Q: An aspartate on a target helix faces the binder, with a short strand alongside. What are the molecules?

A: The target is a bacterial HTH gntR-type domain-containing protein, and the binder is a nanobody. These structures and binding effects, however plausible, come from computation rather than measurement.

Q: Take this as the target: MIIELDMSSDIPIYVQLRNQIVKGIGKGELKADEKLPTVRQLAADAGVNTMTVSKAYQILKNEGFIRTDRRLGAFVADNIDMNKDFCEKLEAELELLSAEACITGMDKETFLNMCS

And this as the starting nanobody, numbered sequentially: EVQLVESGGGLVEAGGSLRLSCVASGLTSRISVMAWFRQVPGQEREFVSHIAVRTTVIYYADSVKGRFTISRDNAKNAMYLQMNELKPDDTAVYYCAAVFEPSETLRRPSGYDFWGQGTQVTVSS

Co-folded model of the target and the binder:
Amino acid sequence: MIIELDMSSDIPIYVQLRNQIVKGIGKGELKADEKLPTVRQLAADAGVNTMTVSKAYQILKNEGFIRTDRRLGAFVADNIDMNKDFCEKLEAELELLSAEACITGMDKETFLNMCS
Amino acid sequence: EVQLVESGGGLVEAGGSLRLSCVASGLTSRISVMAWFRQVPGQEREFVSHIAVRTTVIYYADSVKGRFTISRDNAKNAMYLQMNELKPDDTAVYYCAAVFEPSETLRRPSGYDFWGQGTQVTVSS
Repeated sequence: MIIELDMSSDIPIYVQLRNQIVKGIGKGELKADEKLPTVRQLAADAGVNTMTVSKAYQILKNEGFIRTDRRLGAFVADNIDMNKDFCEKLEAELELLSAEACITGMDKETFLNMCS
Repeated sequence: EVQLVESGGGLVEAGGSLRLSCVASGLTSRISVMAWFRQVPGQEREFVSHIAVRTTVIYYADSVKGRFTISRDNAKNAMYLQMNELKPDDTAVYYCAAVFEPSETLRRPSGYDFWGQGTQVTVSS
């Protein structure tokens, strides 16, 4: 998995880290039960303080994307399942995005192609 | 100790592409992060990109984002910089750098302990 970070972005680094890990899980680049780097190792490799990485991992844990083991560290959660509640949330979010796209003049077919 | 040898520089027209290589030798198992910097005469070395060996955490300077791609081949102890859509402003000596124990200074030359001799890239208009 490649983690690409942008120090000049308005998006805080801990949000960028969270987003990159979620994308890695969603693309199948990070598998269920796969071990993640330790907070210390990832912070060193990214050249950021450990609190930044710790915050990202805590958010991921709270959202159910990772789990922690007291002795072994952080892992990709093994029970991340798509369910009816997620599908309903996804439809609501997409409806908002498509409305925003329509306001800017984008037609429905163009918007659908961007989702592919 | 670590030795770094850059190659792949040259003269190219604006809009062209070049691929730089950096091969590491010596205590390469201790390298944590490798980077590309560039320098125009009379200026300080400017950060271009870095890549973490184990976690593959990558950064790009704003001036090259979207045009340059950093990568590694772990089996060859090699790092690459694919440079596309080159501009005259990309003209510089490009340096490979490496460090054993990285810190928050990874985007600055002071963050690196080992340096190559550099390879010249010249982009004509």

Where do they meet?

A: The binder's CDR2 pairs with the target strand at I3 and L5 and touches that aspartate, D45. CDR3 lies against target A44 and A46 through N49. Each design puts substitutions into the binder, building on the best design so far.

Q: Say whether P to G at position 102 raises predicted binding.

A: It does, greatly. In CDR3, P102 rests against target A44, which glycine hardly reaches. Nearby contacts shift, with binder V57 gaining target D45. Removing the rigid ring may let the loop settle better. G102 is carried forward.

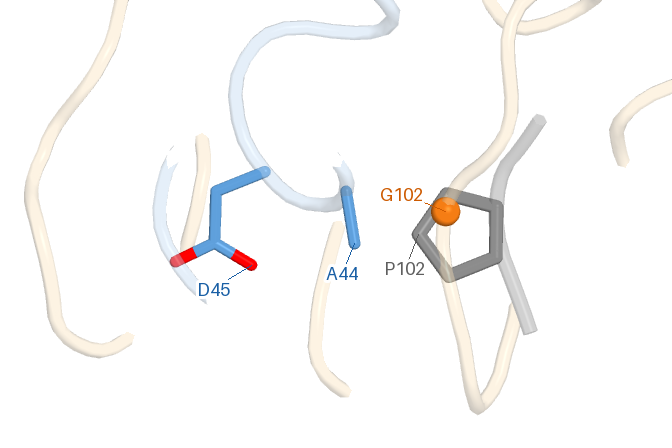
P to G at position 102 near target A44 and D45, with the old side chain gray, the new orange and target residues blue. Throughout, dashed lines are the polar contacts of just the one model drawn; the discussion ignores those that don't recur across predictions.

Q: With T to Q at position 56 and G to D at 102, is the binder a weaker or stronger predicted partner?

A: Much weaker, it appears. CDR2's T56 touches target I2 and pairs backbones with I3, while G102 skims A44. The variant has no reliable placement, so neither substitution can be singled out.

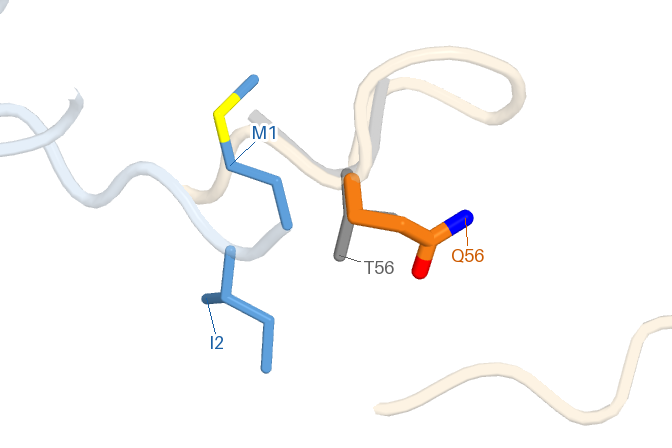
T to Q at position 56, overlaid on the earlier pose, near target M1 and I2.

Q: Briefly: Y to R at position 59, L to F at 106, and predicted binding?

A: The pair impairs it severely. CDR2's Y59 covers target L5, D6 and M7, and CDR3's L106 meets G47. Added charge or bulk might interfere, but no trustworthy complex emerges to show how.

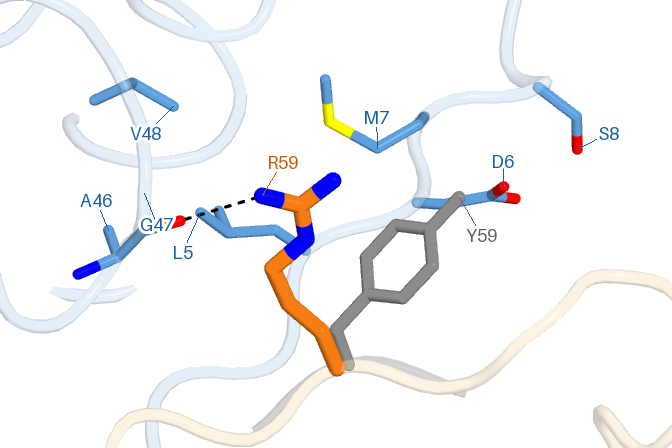
Y to R at position 59, near target L5 through S8 and A46 through V48.

Q: Relative to the best design so far, is R to K at position 107 predicted tighter or looser?

A: Looser. CDR3's R107 touches target M7 and hydrogen-bonds to the backbones of A46 and G47. Lysine keeps only the M7 contact. Both are positive, so arginine's branched, multi-donor tip is probably what matters.

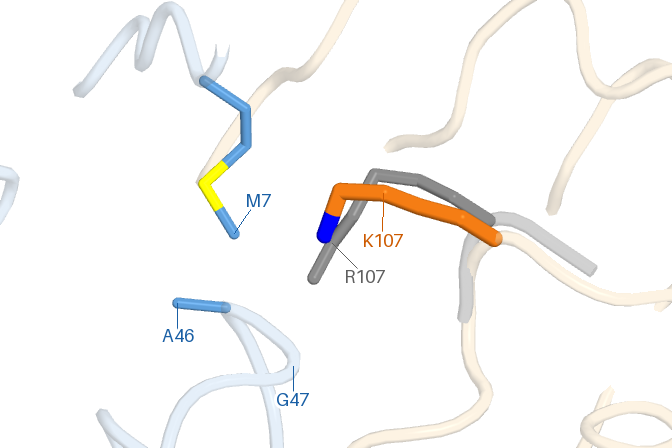
R to K at position 107, near target M7, A46 and G47.

Q: Do T to G at position 56 and G to P at 102 raise predicted binding?

A: They don't; they lower it sharply, leaving no dependable pose. The starting design docks with this proline, so suspicion also falls on G56, which removes the side chain touching target I2 and may loosen the strand pairing.

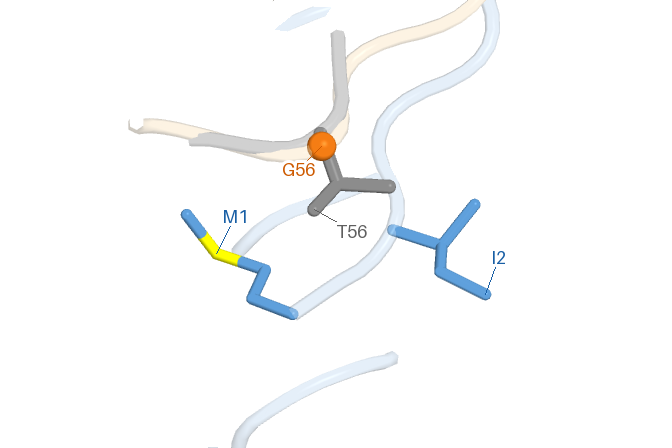
T to G at position 56, overlaid on the earlier pose, near target M1 and I2.

Q: Does T to I at position 55 make a weaker or stronger partner?

A: Weaker, the prediction suggests. CDR2's T55 touches target P37 and hydrogen-bonds to D45. Isoleucine keeps P37 and gains L42 but has no hydroxyl for that bond. Binder V57 also loses D45, and a new salt bridge from binder R54 to D45 apparently fails to compensate.

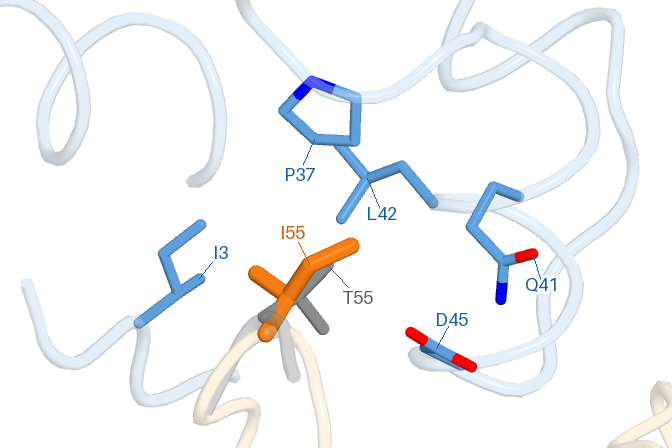
T to I at position 55, near target P37, L42 and D45.

Q: Briefly: Y to K at position 59 and modelled binding?

A: It impairs it. Lysine retains target L5 and M7, loses D6 and hydrogen-bonds to the A46 backbone. Meanwhile binder R107 loses its bonds to target A46 and G47, so the new positive side chain may be competing with it.

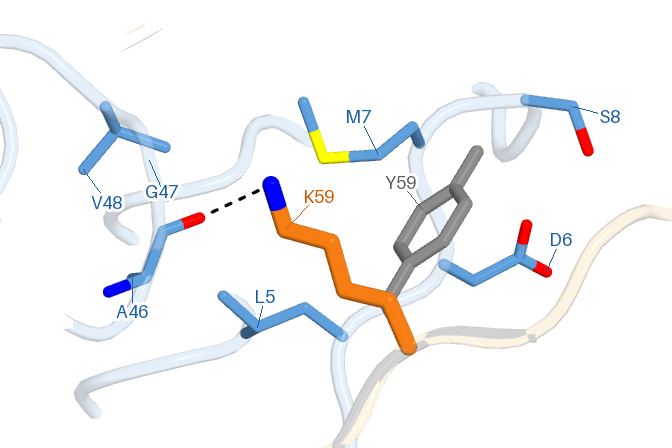
Y to K at position 59, near target L5, D6, M7, A46 and G47.

Q: Is E to D at position 104 expected to bind more tightly or loosely than the best design so far?

A: More loosely. CDR3's E104 lies against target V48 and N49, whereas aspartate only grazes G47. It has the same charge but one less carbon, which points to lost reach.

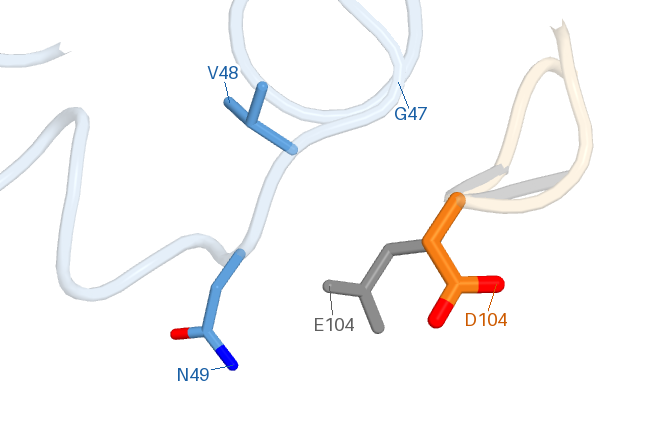
E to D at position 104, near target G47, V48 and N49.

Q: Say whether T to I at position 55 with G to I at 102 raises predicted binding.

A: It doesn't; it lowers it greatly, and the docking is uncertain. I55 alone already scores against the design, giving up the bond to target D45. The branched I102 may add crowding beside target A44.

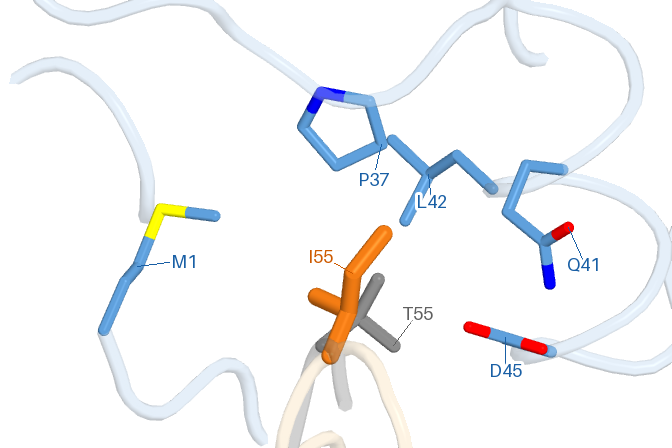
T to I at position 55, overlaid on the earlier pose, near target P37, L42 and D45.

Q: Do A to K at position 52 and L to A at 106 give a weaker or stronger predicted partner?

A: Far weaker, it appears. CDR2's small A52 sits against target D45, and L106 against G47. Lysine might lack room despite its complementary charge, and alanine offers less surface, but without a credible pose both are guesses.

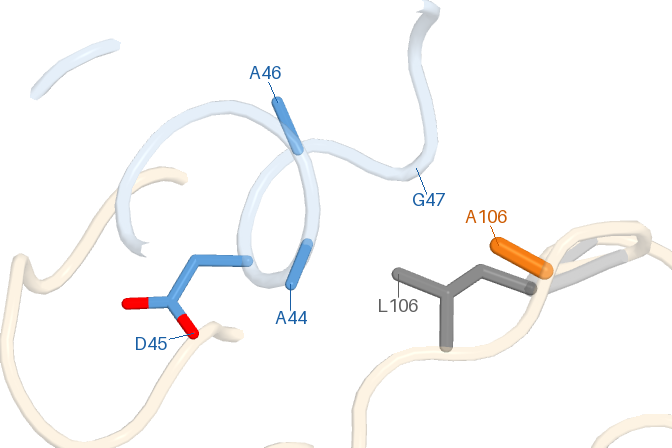
L to A at position 106, overlaid on the earlier pose, near target A44 through G47.

Q: Briefly: T to R at position 56, G to S at 102, and computed binding?

A: They impair it badly. A long, charged side chain replaces the threonine on target I2, and a side chain returns beside target A44. The model finds no convincing arrangement, leaving the cause open.

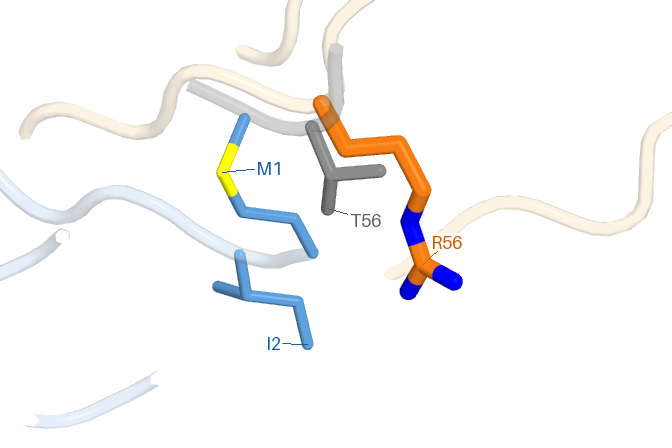
T to R at position 56, near target M1 and I2.

Q: Against the best design so far, is H to L at position 50 with S to D at 103 predicted tighter or looser?

A: Much looser, with no settled pose. CDR2's H50 only brushes target D45 and A46, and CDR3's S103 brushes A44 and G47. Such light contacts don't explain the loss.

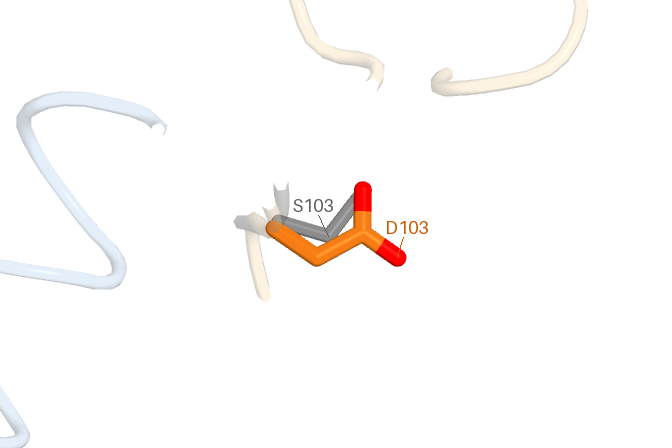
S to D at position 103, overlaid on the earlier pose, with no target residue close enough to draw.

Q: Do V to W at position 57 and E to T at 104 raise predicted binding?

A: No, they lower it greatly. CDR2's V57 nestles among target I3, L5, D45 and A46. Tryptophan keeps I3 but otherwise meets M1, L30, L36, P37 and L42, while binder T55 loses target D45. T104 retains target V48 and N49 and adds G47. The large ring may push CDR2 out of place, though its effect isn't isolated.

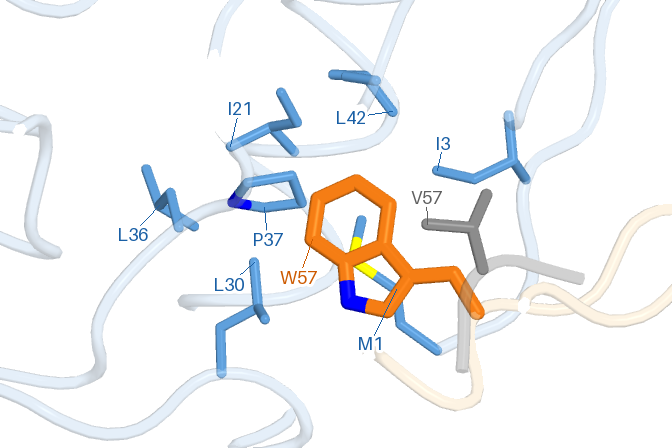
V to W at position 57, with the old binder overlaid on the new pose, near target I3, L30, L36, P37 and L42.

Q: Do T to L at position 55 and Y to V at 59 make a weaker or stronger partner?

A: Stronger, by the prediction. L55 gives up target D45 and lies against the nonpolar P37 and L42, while V59 keeps only target M7. Isoleucine at 55 touches the same residues yet fares worse, so those contacts don't explain the gain. Leucine's shape, the smaller V59 or both could be responsible. Both are carried forward.

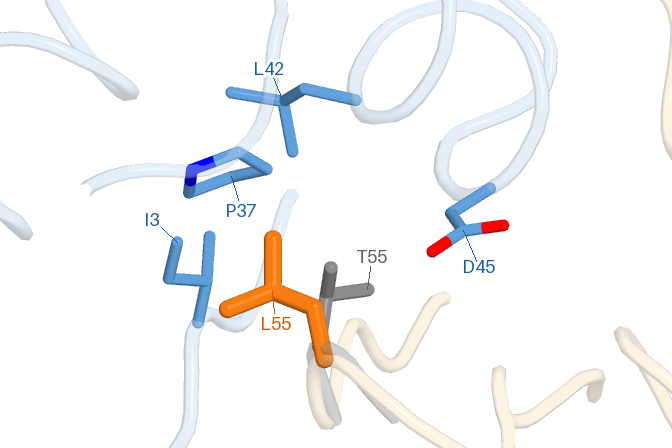
T to L at position 55, near target I3, P37, L42 and D45.

Q: Briefly: T to W at position 56, L to N at 106, and expected binding?

A: They impair it heavily. W56 keeps the backbone bond to target I3 but loses I2, and binder V57 loses target I3. N106 stays on target G47 and adds a hydrogen bond to the A44 backbone. Poorer packing along the strand may outweigh that bond, though either substitution could be costly.

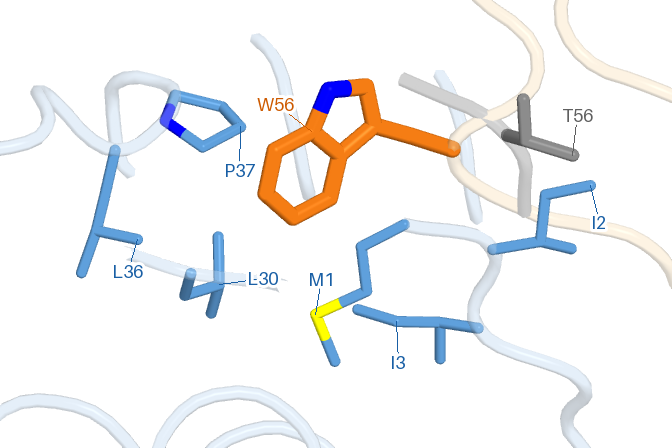
T to W at position 56, near target M1, I2, I3 and P37.

Q: Compared with the best design so far, is T to N at position 56 with S to G at 103 predicted tighter or looser?

A: Tighter. N56 keeps threonine's contacts with target I2 and I3 and adds a hydrogen bond to the M1 backbone. G103 forms a backbone hydrogen bond with target A44, perhaps through glycine's flexibility. Binder R54 gains packing on target P37, Q41 and D45, while L55 loses target L42. The credit can't be divided, and both substitutions stay.

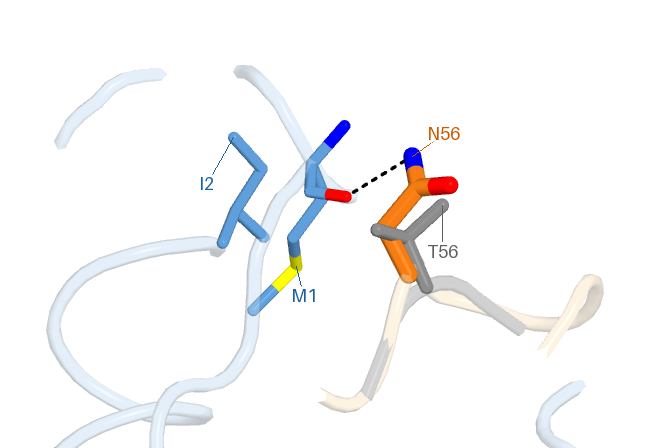
T to N at position 56, near target M1 and I2.

Q: Which design is best overall?

A: The one carrying L55, N56, V59, G102 and G103. It has a confidently modelled interface and far better predicted binding than the start.

Its sequence is: EVQLVESGGGLVEAGGSLRLSCVASGLTSRISVMAWFRQVPGQEREFVSHIAVRLNVIVYADSVKGRFTISRDNAKNAMYLQMNELKPDDTAVYYCAAVFEGGETLRRPSGYDFWGQGTQVTVSS

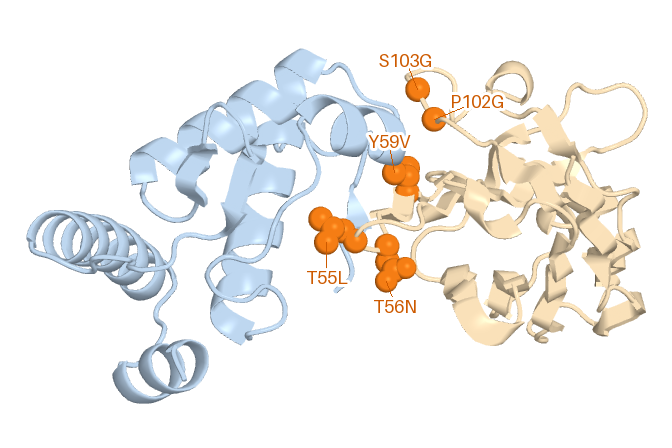
The final complex, with the target pale blue, the binder pale orange and side chains that differ from the start as orange spheres.

Q: What does this target want from a binder?

A: The predictions favor a CDR2 that pairs backbones with target I3 and L5, using binder positions 55, 56 and 58. They favor a compact polar side chain at 56, valine at 57, and leucine at 55 together with valine at 59. Binder R54 and K65 form modelled salt bridges with target D45 and D6, and binder E101 with target R40.

In CDR3, they favor glycines at 102 and 103 beside target A44, glutamate's reach at 104 toward target V48 and N49, and arginine at 107 for the target's A46 and G47 backbone.

They disfavor shortening 104, lysine at 59 or 107, and isoleucine at 55. Bulky side chains at 56 or 57, and anything larger than glycine at 102, also look risky, though most of that evidence comes from paired substitutions.